A phenylalanine on a loop of the target, protein EMBRYO DEFECTIVE 1674-like from Solanoideae, is the landmark of this site: its ring nestles between the CDR1, CDR2 and framework of the starting nanobody.

Target sequence: MAEANSFTLSSSFLKQVYLYDWWLIKADIGDGSKRLGVGGFTAKERPDGRVFHSTTIAKRRDTTTLVTVDGITILLSGFINRCRTLQNGFSSEVLKLF

Starting nanobody: QVQLVESGGGSVQAGGSLRLSCAASGYTGTVYALGWFRQAPGKEREGVAALDLLQGSTYYADSVKGRFTVSLDNAKNTVYLQMNSLKPEDTALYYCAADTRSRGPGLSPSDYNYWGQGTQVTVSA

A model of the two together, with the target as the first chain:
């Protein structure tokens, strides 16, 4: 398995990412603190798609659209995966916001 | 719809170097991985190098490790294959490929759904 190299990929190819069966994550911001991010599968059904974890969410454009600090637009499909979100240490109160 | 245009192929003596380019355009979705493949006459298409754009990782066939390097120019939507210490066995038609289905990174042709026309590399003894 190849290791990730040191260069940072830009959003030139990853302009927008659809996430299915998605959940909240605590994204690193590089200083040891954690901010809100999202994870999910990049396709609805196999064999397509993989798990994707975002950087910090910079803003929410609408109920299904998020923009990350690195400029990726995330398009959320379906309801939040409550179980995975709670497993990541979020409270049930946070789930009401989604 | 992804369009891939390879360039930089040519003839070189063994021990020489070439840099292939693959310019990507026309896509309306997301490209999750880019790969380089090659096919010599009478042989099956084989993976040479790949760049996983989701995770930023690279993959190389054992036969080219240490000699070939894949890289990305984010501003130009162009991926490169730097080929050093070329051998006659590297002679092949080289293809660029793109994965828009997020099948996963790899060197399997089945992981990629868009292909360029190819650029010929010929290495003479």
């Amino acid at each position: 398995m190849a290791e990730a190299n040191s260069f940072t990929l830009s959003s030139s190819f990853l302009k927008q990412v659809y996430l299915y069966d998605w959940w909240l994550i605590k994204a690193d911001i590089g200083d040891g603190s954690k901010r809100l991010g999202v994870g999910g599968f990049t396709a609805k059904e196999r064999p397509d798609g993989r798990v994707f974890h975002s950087t910090t969410i910079a803003k929410r454009r609408d109920t299904t659209t998020l923009v990350t600090v690195d400029g990726i637009t995330i398009l959320l499909s379906g309801f939040i995966n409550r179980c995975r979100t709670l497993q990541n240490g979020f409270s049930s109160e946070v789930l009401k916001l989604f | 719809q992804v369009q891939l245009v390879e360039s930089g192929g040519g003839s070189v003596q063994a021990g020489g170097s070439l840099r292939l380019s693959c310019a990507a355009s026309g896509y309306t979705g997301t490209v999750y991985a880019l790969g380089w493949f090659r096919q010599a006459p009478g042989k099956e298409r084989e993976g040479v190098a790949a760049l996983d754009l989701l995770q930023g990782s690279t993959y190389y066939a054992d036969s080219v490790k240490g000699r070939f390097t894949v890289s990305l120019d984010n501003a130009k939507n162009t991926v490169y294959l730097q080929m050093n210490s070329l051998k006659p066995e590297d002679t092949a038609l080289y293809y660029c490929a793109a994965d828009t289905r997020s099948r996963g990174p790899g060197l399997s042709p089945s992981d990629y759904n868009y292909w360029g026309q190819g650029t010929q590399v010929t290495v003479s003894a």

That residue is target Phe13, with both chains numbered sequentially rather than by an antibody scheme. Elsewhere in the site, target Arg50 forms a salt bridge with binder Asp52. Every substitution below is made in the binder, starting from the current lead, the best design so far. All structures and effects on binding come from computation, not experiment.

## Design 1: positions 57 and 101

Arginine goes in place of Ser57, which has no steady target contact, and asparagine in place of Arg101, which rests against target Asp48 and shares a backbone hydrogen bond with target Gly49. The design ranks lower and is set aside. No reliable pose emerges, so the cause is unclear.

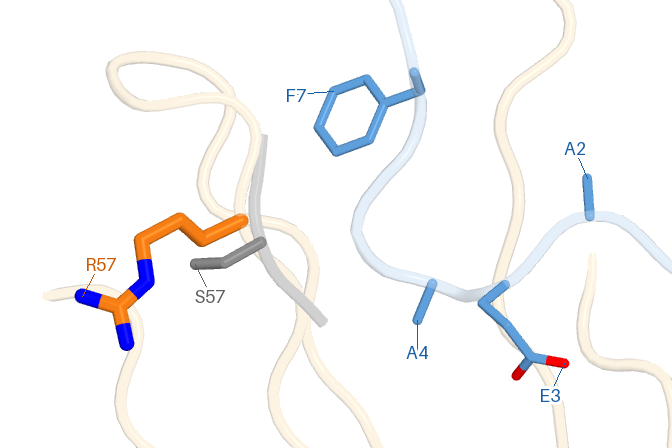
Arginine in place of Ser57, with the old side chain gray, the new one orange, and target Ala2, Glu3, Ala4 and Phe7 blue. The close-ups each come from a single predicted structure, whose polar contacts are dashed; the discussion ignores those that don't recur across predictions.

## Design 2: position 28

CDR1 receives isoleucine in place of Thr28, which makes no lasting contact. The modelled interface improves, and this becomes the current lead. The pose shifts: Ile28 packs against target Ser12 and Phe13, while binder Tyr27 lets go of both. A larger nonpolar side chain probably covers the aromatic ring better.

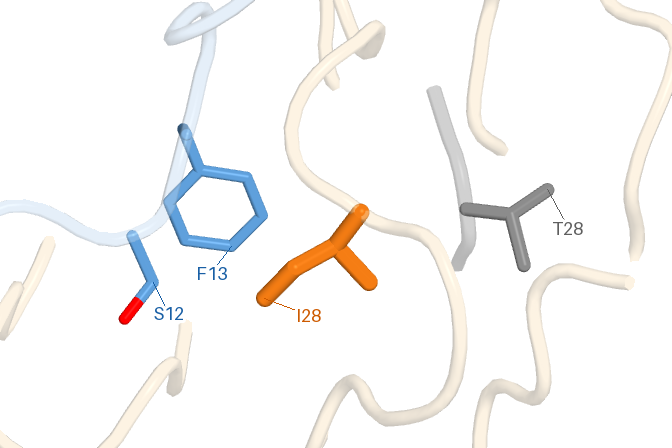
Isoleucine in place of Thr28 beside target Ser12 and Phe13, with the old binder laid onto the new pose.

## Design 3: positions 32 and 54

Arginine goes in place of both Tyr32 and Leu54. The tyrosine contacts target Leu14 and Thr42 and hydrogen-bonds to the backbone of target Tyr18; the leucine lies against target Leu14, Arg50 and Phe52. This design ranks far lower, with no dependable pose. Positive charges likely suit neither the hydrophobic patch nor the nearby target arginine.

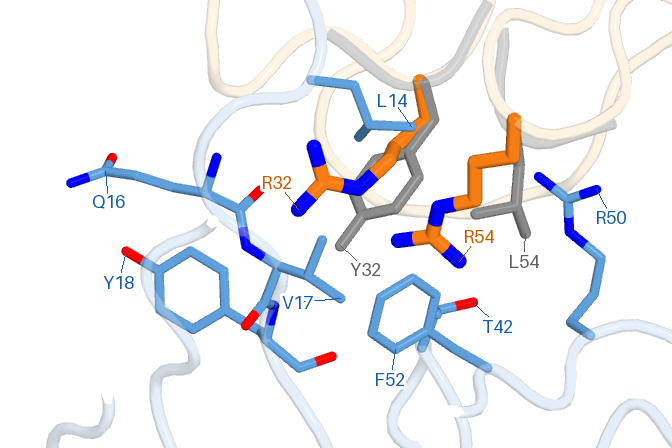
Arginine in place of Tyr32 and Leu54, overlaid on the earlier pose near target Leu14, Tyr18, Thr42, Arg50 and Phe52.

## Design 4: positions 28, 29, 101 and 105

CDR1 takes glutamine in place of Ile28, which contacts target Ser12 and Phe13, and aspartate in place of Gly29, whose backbone pairs with target Leu14, Lys15 and Gln16. CDR3 takes leucine in place of Arg101, now only grazing target Thr42 and Ala43, and aspartate in place of Pro105, which rests on target Arg50.

The modelled interface deteriorates. In a shifted pose, neither new CDR1 residue holds the target, and the CDR3 pair make only faint contact. Lost packing and backbone pairing are plausible causes.

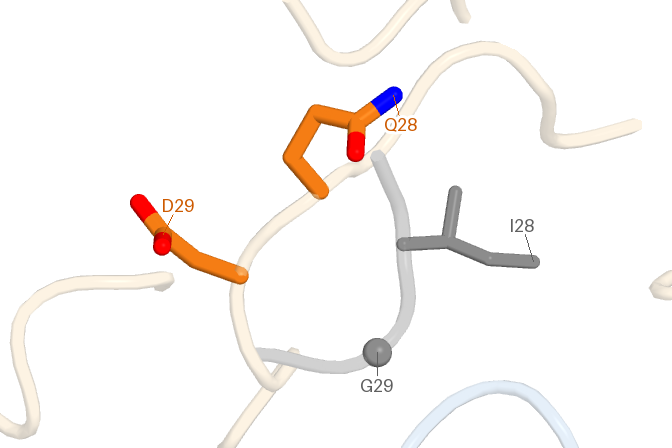
Glutamine in place of Ile28 and aspartate in place of Gly29, with the old binder laid onto the new pose.

## Design 5: position 29

The sole substitution is asparagine in place of Gly29, the backbone partner of target Leu14, Lys15 and Gln16. The ranking is about the same, so the current lead stays. Asn29 preserves the pairing, packs against target Lys15 and Gln16, and adds a hydrogen bond to the latter. Extra contacts need not bring a predicted gain.

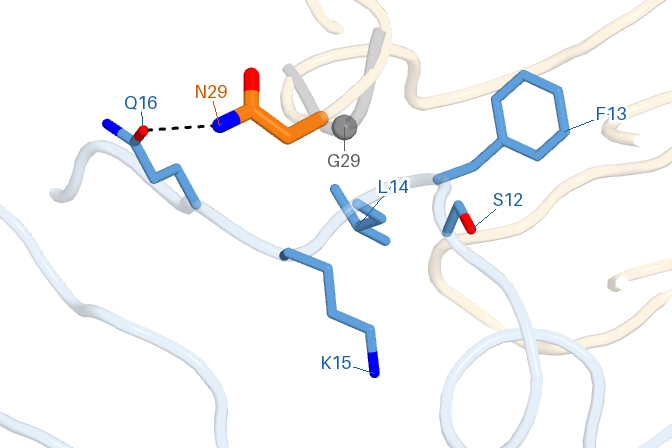
Asparagine in place of Gly29, alongside target Ser12 through Gln16.

## Design 6: positions 34 and 101

Histidine goes in place of Leu34, which touches target Phe13, and tyrosine in place of Arg101, at the fringe of target Thr42 and Ala43. The result ranks far lower and cannot be placed confidently on the target. A polar histidine may spoil the pocket around the phenylalanine, though its effect is not isolated.

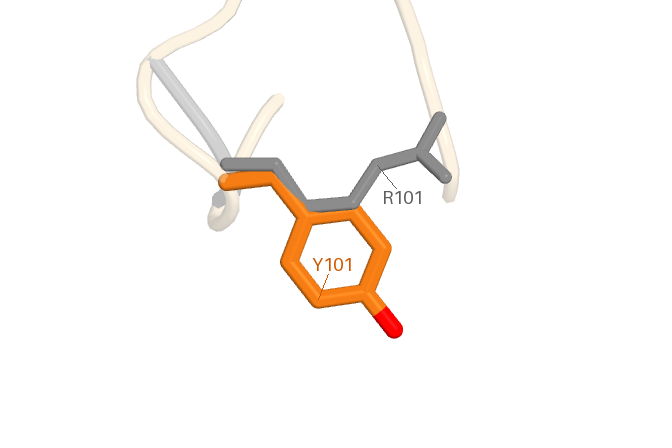
Tyrosine in place of Arg101, with the variant laid onto the earlier pose.

## Design 7: position 102

This design has glycine in place of Ser102, which sits against target Thr42 and hydrogen-bonds to it. The modelled interface deteriorates sharply, leaving no trustworthy pose. Losing the hydroxyl probably removes an anchor, and glycine may also loosen CDR3.

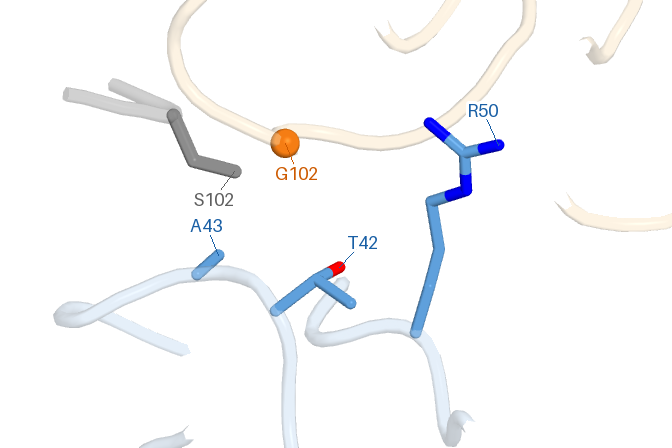
Glycine in place of Ser102, near target Thr42, Ala43 and Arg50.

## Design 8: positions 30 and 55

Asparagine goes in place of Thr30, which leans on target Gln16, and tyrosine in place of Gln55, which just reaches target Arg50. The design ranks higher, and both are carried forward. Asn30 only brushes target Gln16, but Tyr55 packs against target Arg50 and hydrogen-bonds to the backbone of target Val51. Binder Leu54 also gains contact with target Thr42. Tyrosine, offering a flat ring and a hydroxyl, looks the likelier contributor, but the pair is not separated.

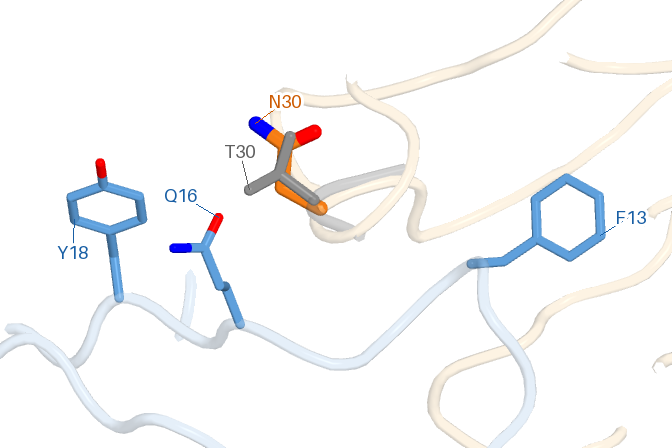
Asparagine in place of Thr30, with target Phe13, Gln16 and Tyr18.

## Design 9: positions 55 and 104

Leucine in place of Tyr55, the partner of target Arg50 and Val51, accompanies glutamine in place of Gly104, which skims target Arg50. The modelled interface deteriorates. Both new residues make only glancing contacts, and binder Ser102 loses a hydrogen bond to target Arg50. Leucine's lack of a ring and hydroxyl may be responsible.

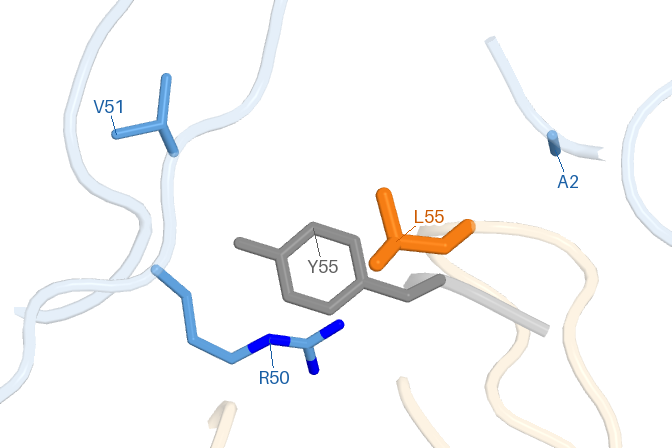
Leucine in place of Tyr55, with target Ala2, Arg50 and Val51.

## Design 10: positions 55 and 102

Serine goes in place of Tyr55, beside target Arg50 and Val51, and glycine in place of Ser102, which hydrogen-bonds to target Thr42 and Arg50. Together they rank far lower. Ser55 scarcely reaches target Arg50, and Gly102 holds target Thr42 only through its backbone. Both substitutions appear to strip support from the same target arginine.

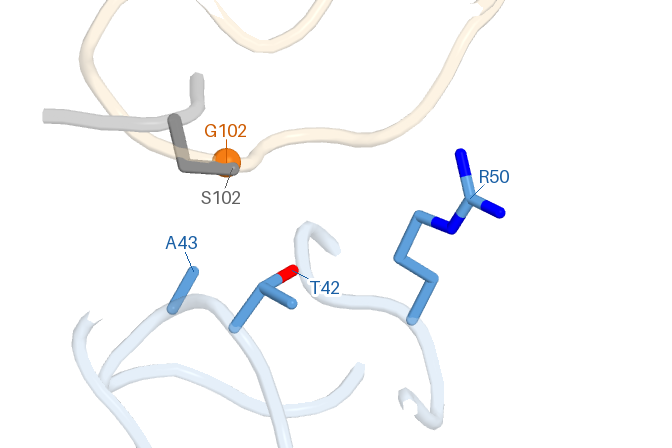
Glycine in place of Ser102, shown with target Thr42, Ala43 and Arg50.

## Design 11: positions 31, 101, 104 and 105

Leucine goes in place of Val31, which contacts target Phe13. CDR3 takes tryptophan in place of Arg101, glutamate in place of Gly104 and aspartate in place of Pro105, where the old residues lightly touch target Ala43 or Arg50. The modelled interface deteriorates greatly. Without a reliable pose, contacts cannot say which substitution is responsible.

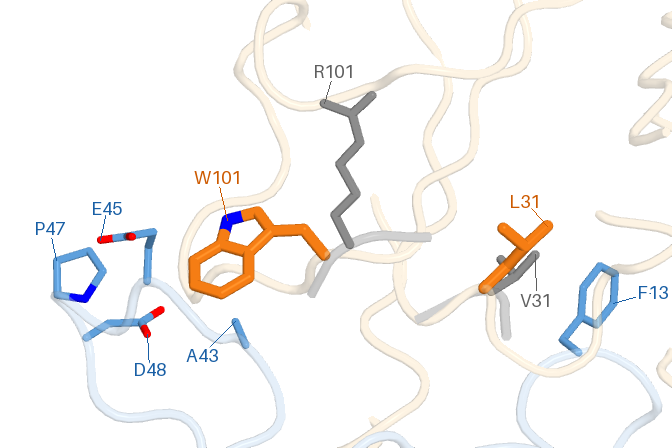
Leucine in place of Val31 and tryptophan in place of Arg101, overlaid on the earlier pose with target Phe13, Ala43, Glu45, Pro47 and Asp48.

## Design 12: positions 29 and 31

Asparagine in place of Gly29, now paired with the backbone of target Lys15 and Gln16, joins isoleucine in place of Val31, next to target Phe13. This combination ranks higher and becomes the current lead. Asn29 retains the pairing and adds packing, while Ile31 both packs against target Phe13 and bonds to its backbone. Since Asn29 alone is neutral on an earlier lead, isoleucine may supply the gain, keeping valine's branching while adding a carbon.

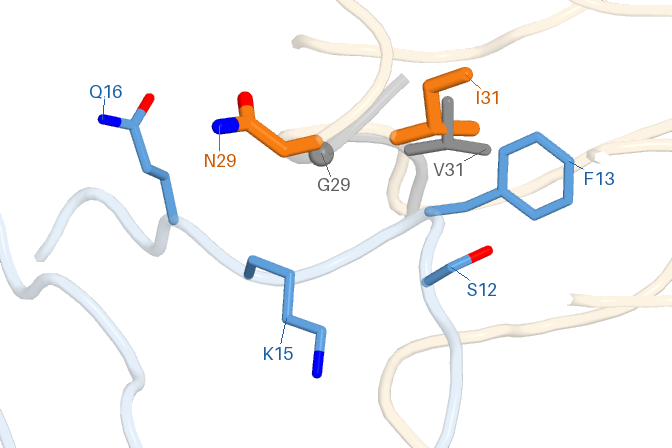
Asparagine in place of Gly29 and isoleucine in place of Val31, with target Ser12, Phe13, Lys15 and Gln16.

## Design 13: position 101

Here asparagine stands in place of Arg101, which grazes target Thr42 and Ala43. The modelled interface holds about steady, and the current lead is retained. Asn101 makes the same faint contacts, suggesting that the arginine contributes little in this pose.

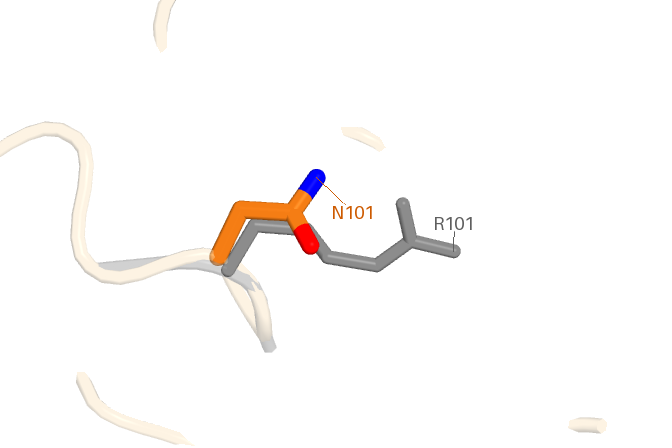
Asparagine in place of Arg101.

## Design 14: positions 28, 29, 30 and 55

Threonine goes in place of Ile28 and serine in place of Asn30, both in contact with target Phe13. Glycine goes in place of Asn29, which lies along target Lys15 and Gln16, and aspartate in place of Tyr55, which meets target Phe7, Arg50 and Val51.

The design ranks lower. Gly29 keeps the backbone pairing and Ser30 finds new hydrogen bonds, but Thr28 leaves target Phe13 and Asp55 has no stable partner, not even target Arg50. The lost packing probably outweighs the gains.

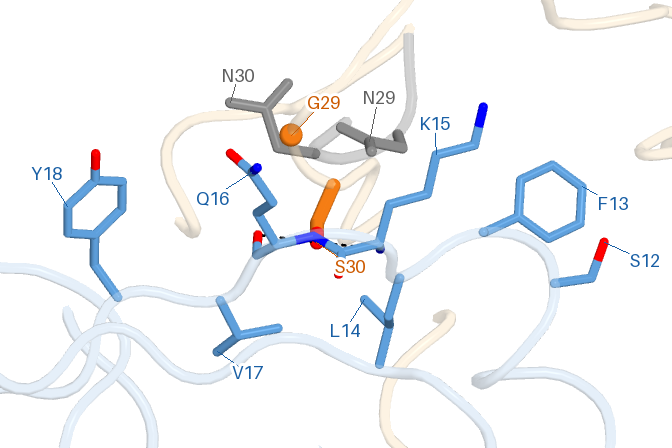
Glycine in place of Asn29 and serine in place of Asn30, along target Ser12 through Tyr18.

## Design 15: positions 30 and 55

Leucine goes in place of Asn30, a backbone partner of target Phe13, and phenylalanine in place of Tyr55, which contacts target Phe7, Arg50 and Val51. The modelled interface deteriorates markedly. Leu30 settles against target Gln16 and Tyr18, and both it and binder Ile31 lack the backbone bond to target Phe13. Phe55 still rests on target Arg50 but has no hydroxyl for target Val51. Lost hydrogen bonds at either site could explain the drop.

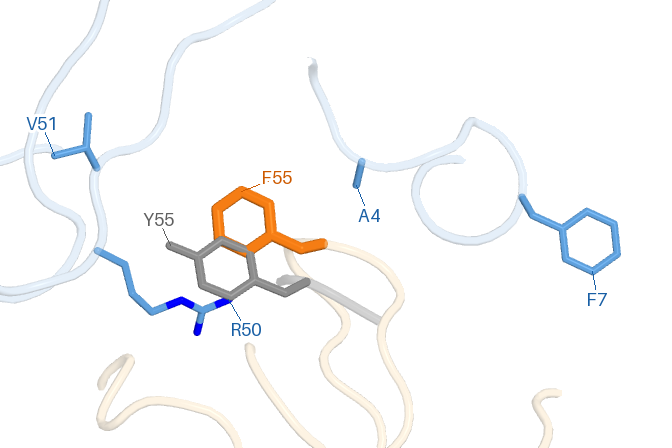
Phenylalanine in place of Tyr55, with target Ala4, Phe7, Arg50 and Val51.

## Design 16: positions 27, 57, 101 and 105

Lysine goes in place of Tyr27, which hydrogen-bonds to target Gln16, and arginine in place of Ser57, which has no steady contact. CDR3 takes asparagine in place of Arg101, at the edge of target Thr42 and Ala43, and glutamine in place of Pro105, which brushes target Arg50.

The design ranks higher, and all four are kept. Each new residue mirrors the contacts of the old. Binder Leu53 gains target Ser11, while binder Asn74 and Asn77 lose some contacts with that loop, so the contacts offer no clear explanation. Arg57 and Asn101 are the very pair that ranks lower in design 1, a reminder that the surrounding sequence matters.

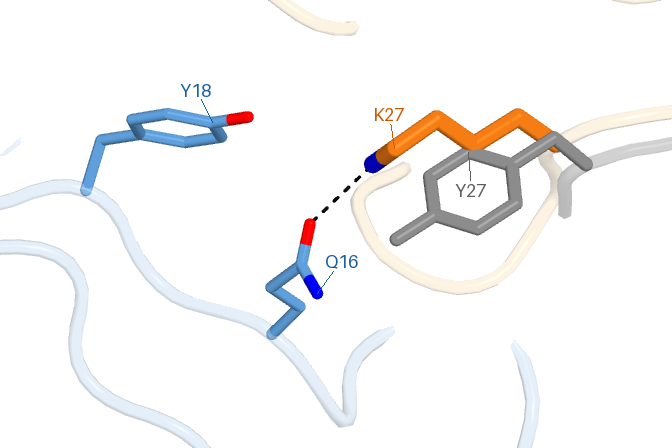
Lysine in place of Tyr27, with target Gln16 and Tyr18.

## Design 17: positions 34, 52, 53 and 104

Asparagine in place of Leu34 and glycine in place of Leu53 alter two neighbors of target Phe13. Glutamate goes in place of Asp52, the salt-bridge partner of target Arg50, and serine in place of Gly104, which skims that arginine. The design ranks far lower, and its pose is uncertain. Removing two leucines plausibly opens the hydrophobic pocket, though a disturbed salt bridge could contribute.

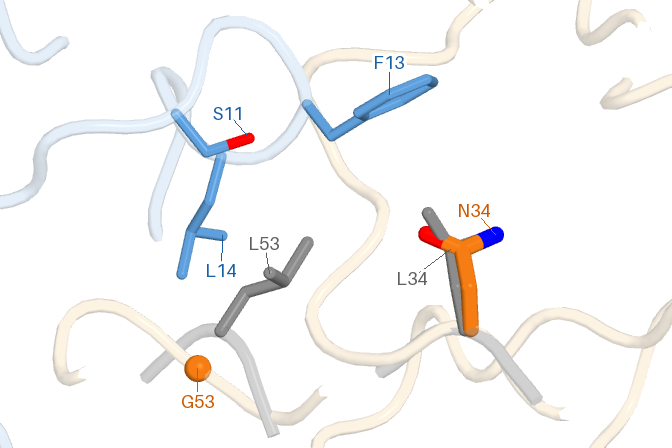
Asparagine in place of Leu34 and glycine in place of Leu53, overlaid on the earlier pose with target Ser11, Phe13 and Leu14.

## Design 18: positions 28 and 102

Valine goes in place of Ile28, against target Phe13, and tyrosine in place of Ser102, which hydrogen-bonds to target Thr42 and Arg50 and touches target Ala43. The modelled interface deteriorates severely, with no convincing pose. Tyrosine may be too bulky for the serine's niche, although valine's share is unknown.

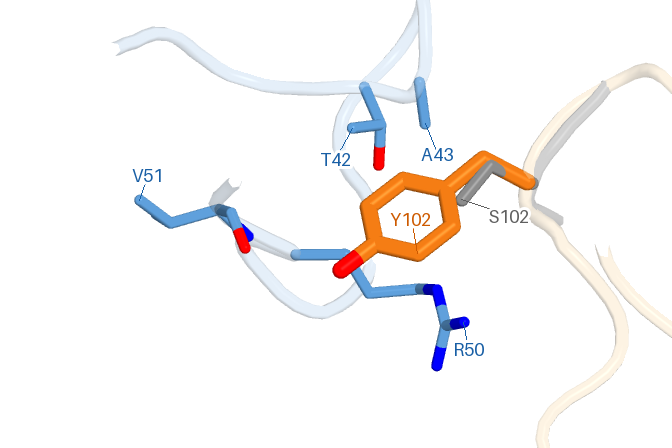
Tyrosine in place of Ser102, overlaid on the earlier pose with target Thr42, Ala43, Arg50 and Val51.

## What the predictions favor

Design 16 is the best overall, ranking far higher than the start with a confidently predicted interface. It carries Lys27, Ile28, Asn29, Asn30, Ile31, Tyr55, Arg57, Asn101 and Gln105.

Final nanobody: QVQLVESGGGSVQAGGSLRLSCAASGKINNIYALGWFRQAPGKEREGVAALDLLYGRTYYADSVKGRFTVSLDNAKNTVYLQMNSLKPEDTALYYCAADTNSRGQGLSPSDYNYWGQGTQVTVSA

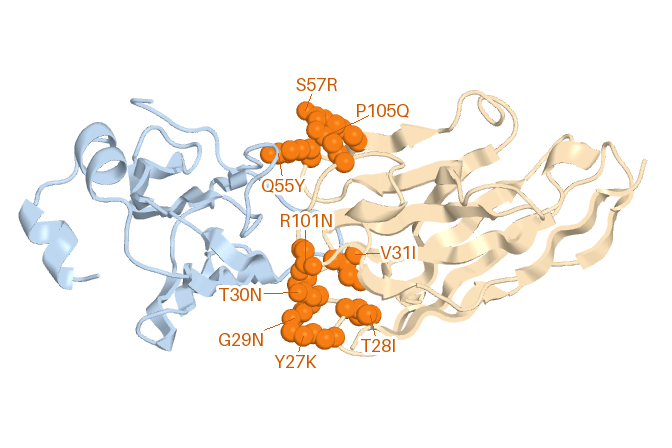
The final complex, with the target pale blue, the binder pale orange and side chains that differ from the start as orange spheres.

The predictions favor a nonpolar pocket for target Phe13, lined by binder Ala24, Ile28, Ile31, Leu34, Leu53 and Leu72. Of the substitutions kept, only Ile28 shows a gain on its own. Binder positions 29 to 31 should preserve backbone pairing with target Phe13, Lys15 and Gln16, while binder Tyr32 and Leu54 cover target Leu14 and Thr42.

Around target Arg50, the favored binder residues are aspartate at 52 for the salt bridge, tyrosine at 55 for its ring and hydroxyl, and a small, hydrogen-bonding serine at 102. Binder positions 57, 101 and 105 make little direct contact in the final model.

The predictions argue most directly against glycine at binder position 102. With less certainty, because the substitutions come in groups, they also disfavor bulk at 102, replacing Tyr55, positive charge at 32 and 54, and polar or shortened side chains in the pocket that holds target Phe13.